The surface that the binder covered on the target, a host attachment protein, was formed by a helical face, a neighbouring strand and the loops around it. It offered hydrophobic side chains, exposed backbone and charges of both signs.

Target sequence: MLPHNALVVVADGHSATLFRNTAKSGLELSETTKVTQESLSGDGAQIDEGSPRDDEEATFAAQLSRHLNAMVLKNKFEDIAIIADPSTLGVMRKHYHKELQLRLRKEVAKTLTNSDVQTIQNSLS

Starting minibinder, 71 residues: SNKEYIKRIKKDLKIMKEDAKYGPEIEHLYNIAKEAATEVIKEGEDLEGAEKYIKGRKEDLAKRVEKLKNQ

Here is the predicted structure of the unmutated complex.
């Protein structure tokens, strides 16, 4: 079971929603942030302009990982779980900082970005 | 076929289990991958994508073992 205040990231190739576990025992997720490629752009992380859709999704996955890396290096979380489709997870893992890897508690290889909080919580139990 | 993907995932997990013996950081990554694979095999969605993801995790562990051997 994820600890209190764990960061939970629910992502696909285009967007992510960040939650915190507010429960002291068990799981109760509260949404804190939504991100997209547009909200993360501006650091030059794009792989190729005018690329096929797969390259755009890989760019977002890399940008999301860098965003999470910046958070962990500022000690914004001690525990993280990531829920994303296998392709997005496959790209994200290539970009994880060592500190993020150490705090990674769970990966769930599912697309749940259009799911309600109860469904997300069930995937983590 | 789905049976082929599951067979490849299980084969990769066996290799990773041996690599996990090299240290706790590697064992941690193995446990992450094993739990993710267990759920994907159980639910059966996108096993092709899962096979690629688990193969990538296997490569991650192999690189870490090689790094330890070169210390």
């Amino acid at each position: 079971m994820l600890p209190h205040n764990a960061l939970v990231v629910v992502a696909d190739g285009h967007s992510a929603t960040l939650f915190r576990n507010t429960a002291k025992s068990g799981l109760e997720l509260s949404e804190t942030t939504k991100v997209t490629q547009e909200s993360l752009s501006g650091d030059g992380a794009q792989i190729d302009e005018g690329s096929p859709r797969d390259d755009e999704e890989a760019t977002f996955a890399a940008q999301l990982s860098r965003h999470l890396n910046a958070m962990v290096l500022k000690n914004k979380f001690e525990d993280i779980a990531i829920i994303a489709d296998p392709s997005t997870l496959g790209v994200m893992r290539k970009h994880y900082h060592k500190e993020l890897q150490l705090r990674l508690r769970k990966e769930v290889a599912k697309t749940l970005t259009n799911s309600d909080v109860q469904t997300i919580q069930n995937s983590l139990s | 076929s789905n049976k082929e993907y599951i067979k490849r995932i299980k084969k990769d997990l066996k290799i990773m289990k041996e690599d996990a013996k090299y240290g706790p950081e590697i064992e941690h990554l193995y446990n992450i991958a094993k739990e993710a694979a267990t759920e994907v095999i159980k639910e059966g969605e996108d096993l092709e994508g899962a096979e690629k993801y688990i193969k990538g995790r296997k490569e991650d562990l192999a690189k870490r073992v090689e790094k330890l051997k070169n210390q």

All structures and effects described here were computed, and none was measured by experiment. Residues numbered above 71 belong to the target, and the others to the binder.

At the start, H28 in binder helix 2 hydrogen-bonded to the backbone of target L104, and I32 lay against L104 through E107. Loop residue D46 touched target P86. In helix 3, Y53 rested on target L89, R93 and E107 and hydrogen-bonded to the last, while R57 formed a salt bridge with E107. D60 and the backbone of G56 engaged target R93.

The first replacement, E35D in helix 2, was predicted to improve binding. E35 had only grazed target K106, and the shorter aspartate made no steady contact, but binder E39 gained a salt bridge with target K110. The benefit may therefore have been indirect. This variant became the running best.

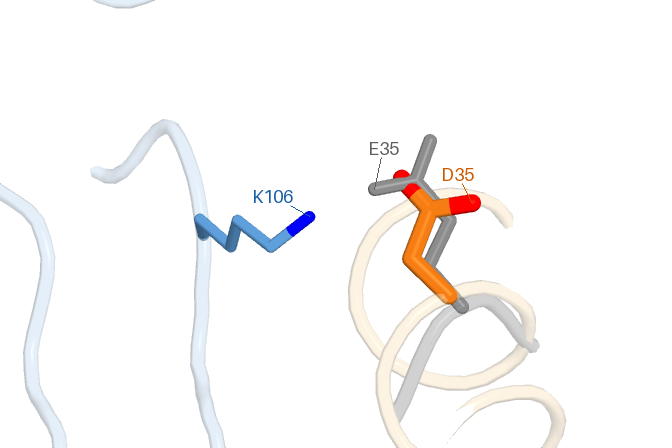
E35D beside target K106, with the old side chain in gray, the new one in orange and the target residue in blue. The close-ups each come from a single predicted structure, whose polar contacts are dashed; the text follows the consensus of the predictions, so the two can differ.

Combining I32E in helix 2 with G56A in helix 3 was predicted to be deleterious. Glutamate kept none of the isoleucine's contacts, while A56 touched target G90 and R93 without the former backbone hydrogen bond. The binder shifted, breaking the links from H28 to target L104 and from E39 to K110. A charge at a packing position was a plausible cause, although neither replacement was tested alone.

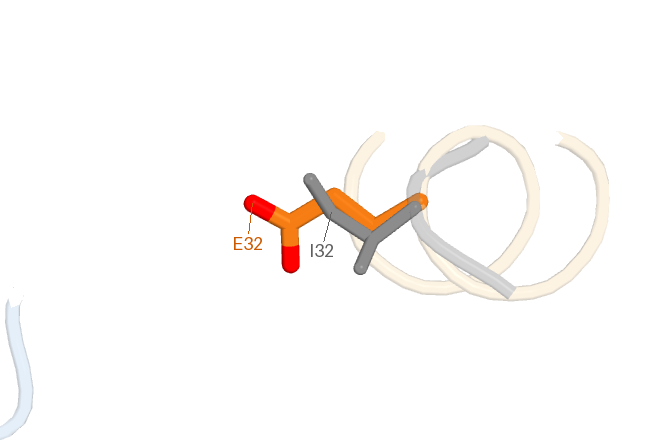
I32E, with the old binder laid onto the new pose and no target residue near enough to draw.

Y53I with D60R, both in helix 3, was predicted to impair binding severely. Y53 had spanned target P86, L89, R93 and E107, and D60 had paired with R93. The variant could not be placed reliably, so its contacts were unknown. Isoleucine lacks the ring and hydroxyl of tyrosine, and arginine might repel R93; either could have contributed.

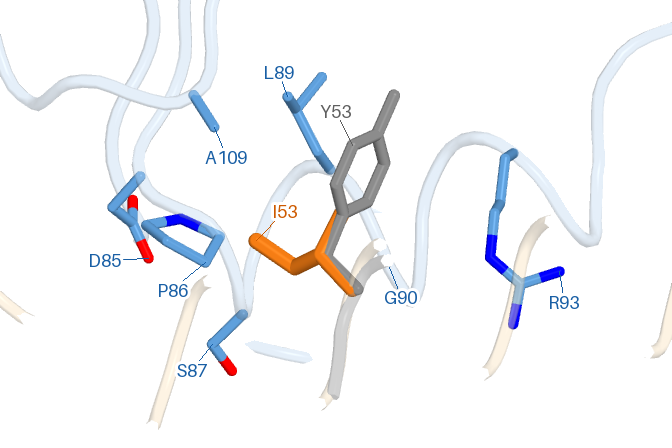
Y53I laid onto the earlier design's pose, among target residues including P86, L89, G90 and R93.

The loop replacement E45K was predicted to be neutral. Neither side chain made steady contact with the target, which probably explained why reversing the charge was tolerated. Binder I32 lost its contact with target K106 at no evident cost. The running best still carried E35D alone.

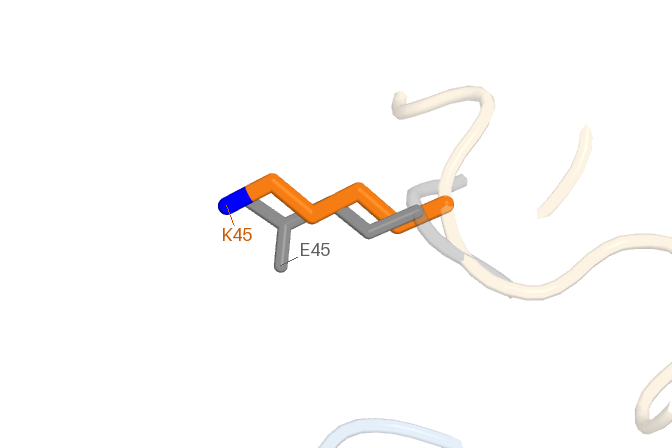
E45K, with no target residue near enough to draw.

For I32Q with E39Y, both in helix 2, the predicted effect was strongly deleterious. No dependable binding geometry emerged. A polar amide had replaced the hydrocarbon lying along target L104 through E107, and tyrosine lacked the charge with which E39 had paired with target K110. The two effects could not be separated.

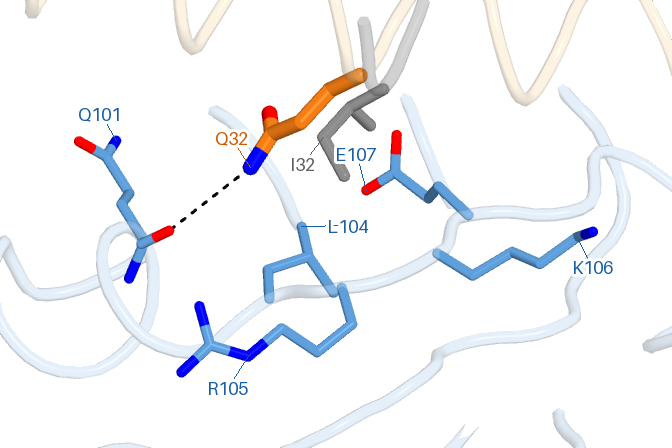
I32Q with target Q101 and L104 through E107.

Another helix 2 variant, I32Y with A36H, was predicted to impair binding greatly. I32 had fitted against the target's loop and strand, while A36 had just reached E107. The new complex was too uncertain to interpret, but larger rings one helical turn apart may have crowded this face.

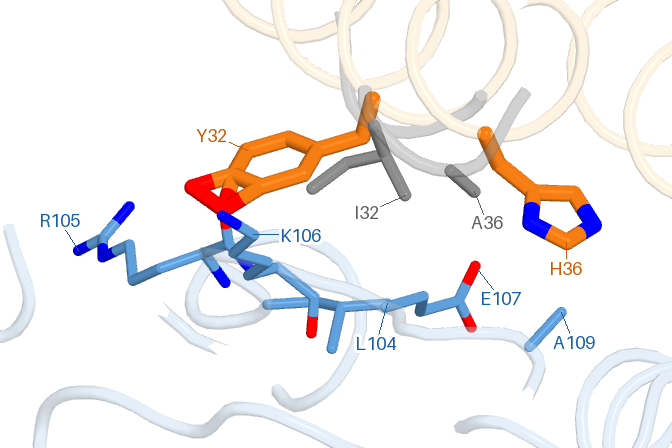
I32Y and A36H with target L104 through E107 and A109.

D46G, in the loop before helix 3, was predicted to be strongly deleterious. In the running best D46 only brushed target P86, and glycine made no steady contact. Farther away, binder D60 lost its salt bridge with target R93 and binder R57 approached that like charge, although R64 gained a hydrogen bond to target Q101. A more flexible loop may have altered the seating of helix 3.

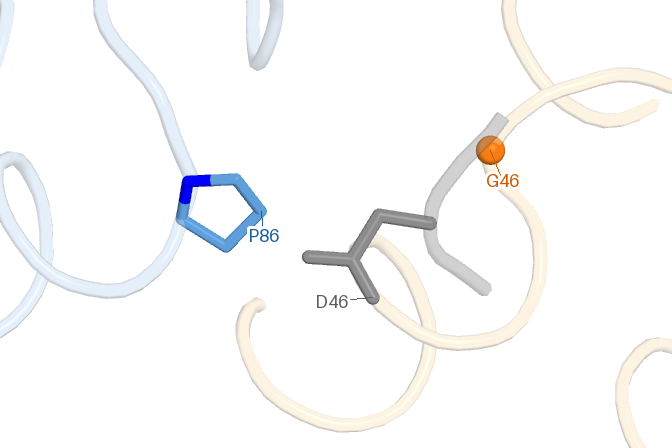
D46G beside target P86.

Together, R57E and D60Q in helix 3 were predicted to impair binding markedly. E57 formed a salt bridge with target R93 but lay near the negative E107, formerly the partner of R57. Q60 touched R93 without a charge pair, and the G56 hydrogen bond and E39 salt bridge disappeared. Moving the acid from position 60 to 57 apparently served one target charge at the expense of the other.

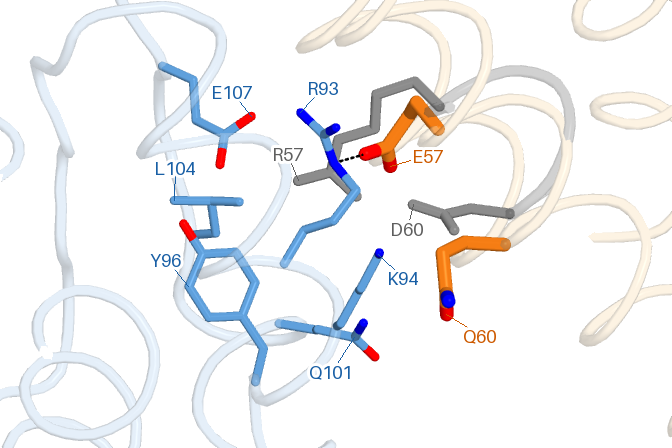
R57E and D60Q among target residues including R93, Q101 and E107.

A strongly deleterious effect was predicted for G49Y with R64S, both in helix 3. Tyrosine lay against target P86, which glycine had scarcely reached, and position 64 had no steady contact before or after. Binder E39 lost its salt bridge with target K110, but the contacts did not readily explain so large an effect.

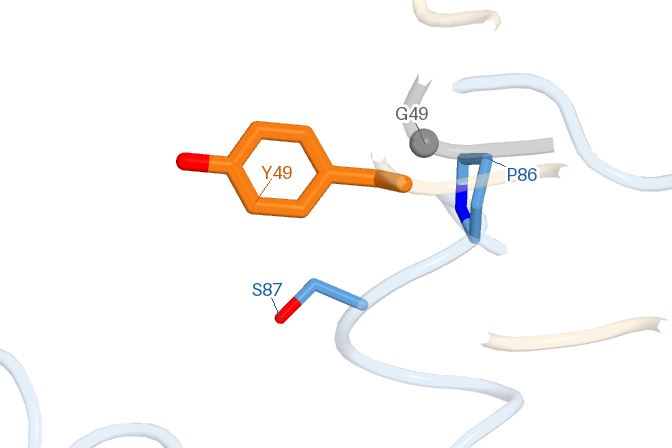
G49Y beside target P86 and S87.

E39F in helix 2 with D60A in helix 3 was predicted to impair binding severely. These replacements removed the acids that had paired with target K110 and R93, respectively, and the variant found no well-defined position. Losing charge complementarity on both helices was a reasonable explanation, with the share of each unknown.

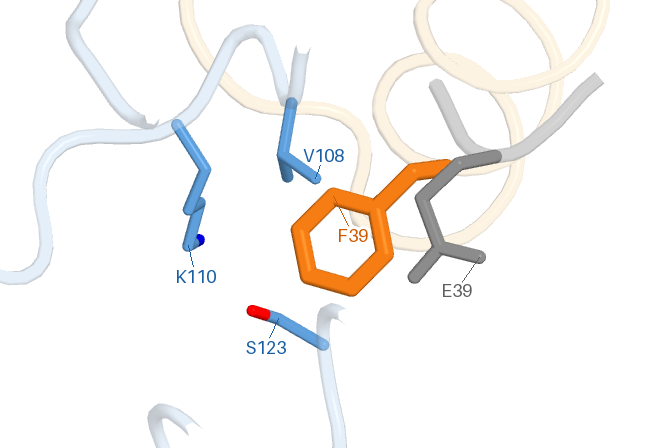
E39F with target V108, K110 and S123.

The adjacent helix 3 replacements G49A and A50F were predicted to be highly deleterious. Both original residues had only skimmed target P86. Both new ones rested on it, and F50 also reached A109, but binder I32 lost target K106 and E39 lost its bridge to K110. Added bulk here may have disturbed the fit of helix 2.

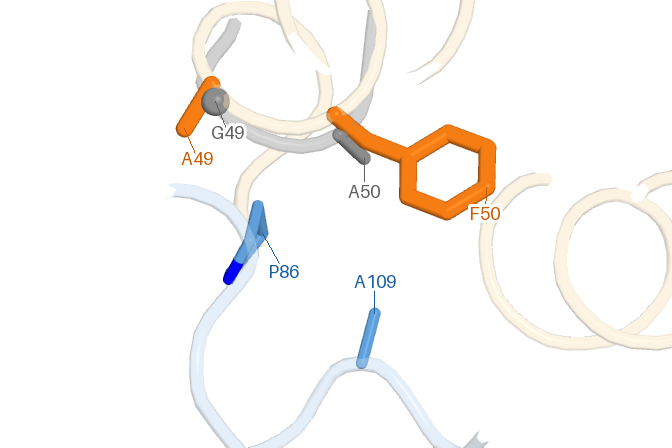
A50F and G49A with target P86 and A109.

G23D, in the loop before helix 2, was predicted to impair binding. Neither residue contacted the target steadily. Binder E25 gained a salt bridge with target K98 and R64 a hydrogen bond with Q101, whereas E39 lost its bridge to K110 and R57 neared the like-charged R93. Glycine permits unusual backbone angles, so its removal may have reshaped the loop.

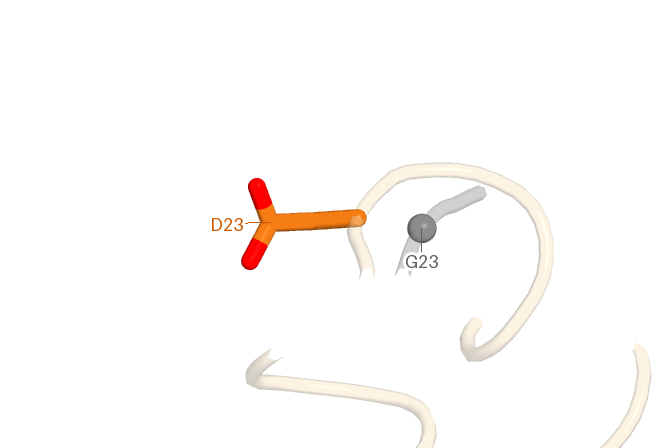
G23D, with no target residue close enough to be shown.

E45K in the loop with R57Y in helix 3 was predicted to be strongly beneficial. K45 again made no steady contact. R57 had leaned on target R93 while pairing with E107; Y57 lay against both and hydrogen-bonded to E107. Binder R64 gained a hydrogen bond to target Q101, and I32 lost K106. Because E45K alone had been neutral, R57Y probably supplied the gain: an uncharged ring could cover R93 without repulsion while its hydroxyl satisfied E107. Both replacements joined E35D in the new running best.

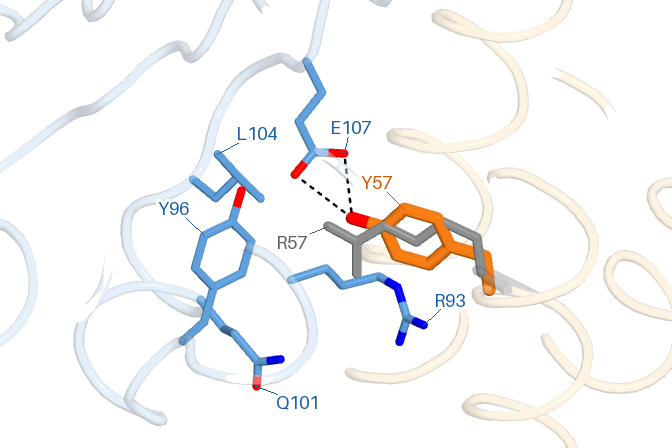
R57Y with target R93, Y96, Q101, L104 and E107.

On this background, Y57E was predicted to impair binding greatly. Glutamate formed a salt bridge with target R93 but gave up the contacts with E107, and binder G56 and D60 lost their bonds to R93. Gains elsewhere, including a bridge from E43 to target K110, did not compensate. As in the earlier variant with E57, pairing with R93 alone seemed insufficient at this position.

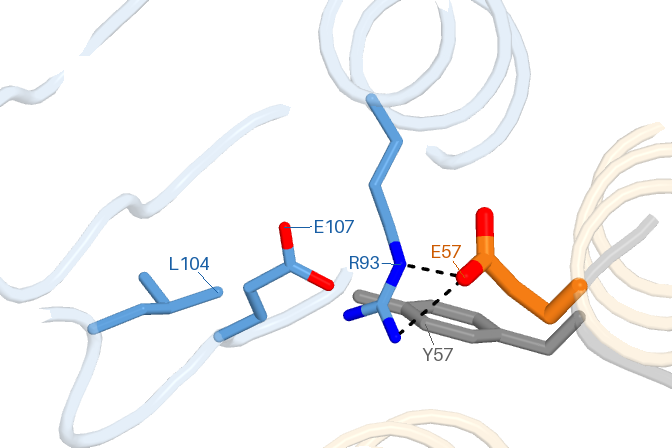
Y57E with target R93, L104 and E107.

The variant carrying H28F in helix 2 and Y53T in helix 3 was predicted to be strongly deleterious. H28 had hydrogen-bonded to the backbone of target Q101 and L104, and Y53 had covered P86 and L89 while bonding to E107. No trustworthy arrangement was obtained for the variant. Phenylalanine lacks histidine's polar nitrogens and threonine lacks tyrosine's reach, so both helices may have lost an anchor.

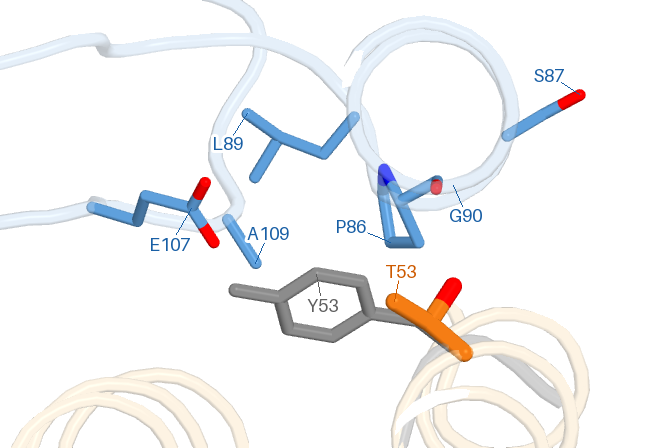
Y53T laid onto the earlier design's pose, among target residues including P86, L89 and E107.

G56Q in helix 3 was predicted to be deleterious. Glutamine touched target G90, but the backbone hydrogen bond to R93 disappeared, as it had in the variant containing G56A. The absence of a side chain probably let the helix approach the target closely.

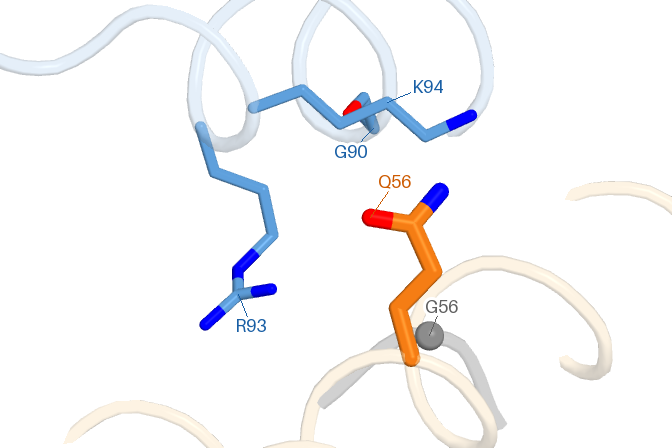
G56Q with target G90, R93 and K94.

H28L with I32F, both in helix 2, was predicted to impair binding severely. Leucine lost the histidine's hydrogen bonds, while F32 retained target L104 and R105 but exchanged E107 for K106. Binder Y57 no longer lay against E107, and R64 lost its bond to Q101. D46 gained a hydrogen bond to target S87 but approached the like-charged D85. Hydrophobic contact apparently could not substitute for the polar anchoring, although neither replacement was isolated.

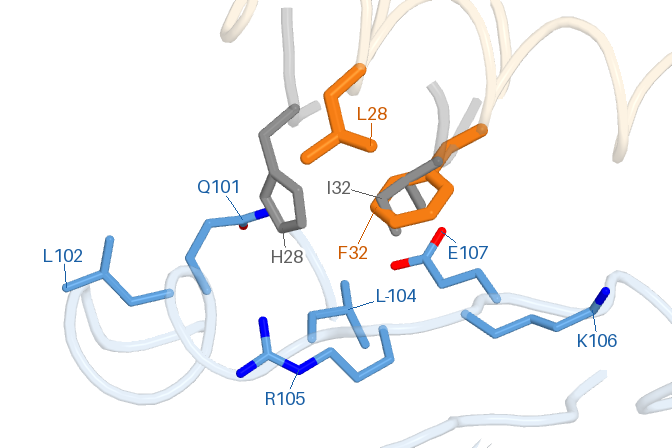
I32F and H28L with target Q101, L102 and L104 through E107.

The best design overall carried E35D, E45K and R57Y. Together these were predicted to improve binding greatly over the start, and the interface was modelled with confidence.

Final sequence: SNKEYIKRIKKDLKIMKEDAKYGPEIEHLYNIAKDAATEVIKEGKDLEGAEKYIKGYKEDLAKRVEKLKNQ

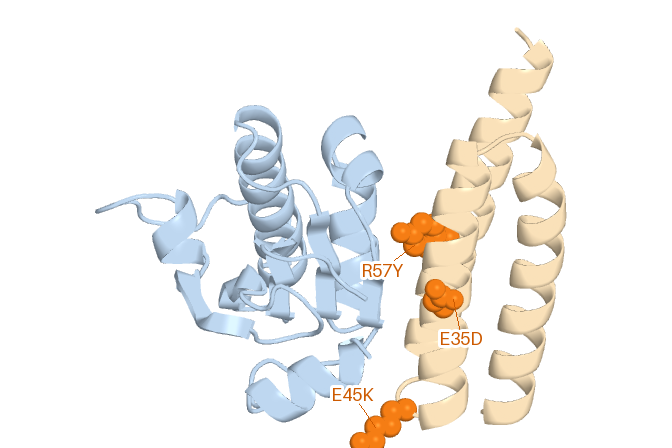
The final complex, with the target in pale blue, the binder in pale orange and side chains that differ from the start as orange spheres.

The predictions favored a binder that accommodated target R93 and E107 together. On helix 3, this meant tyrosines at 53 and 57, both hydrogen-bonded to E107, with the first covering P86 and L89 and the second lying against R93. Glycine at 56 and an acid at 60 secured R93, while R64 reached target Q101. On helix 2, they favored a hydrogen-bonding histidine at 28 for the target backbone and a moderately sized aliphatic residue, isoleucine, at 32. Aspartate was preferred to glutamate at 35. An acid lay near target K110, although in the final design this was E43, in simple contact, and the earlier E39 salt bridge was absent.

The predictions disfavored an acid at 57, a side chain at 56, and the loop replacements G23D and D46G. On the less direct evidence of paired replacements, they also disfavored polar or aromatic residues at 32, nonpolar residues at 28, smaller residues at 53, loss of the acid at 60, and added bulk at 49 and 50. A new contact was generally a poor exchange when it displaced those already holding the two helices against the target.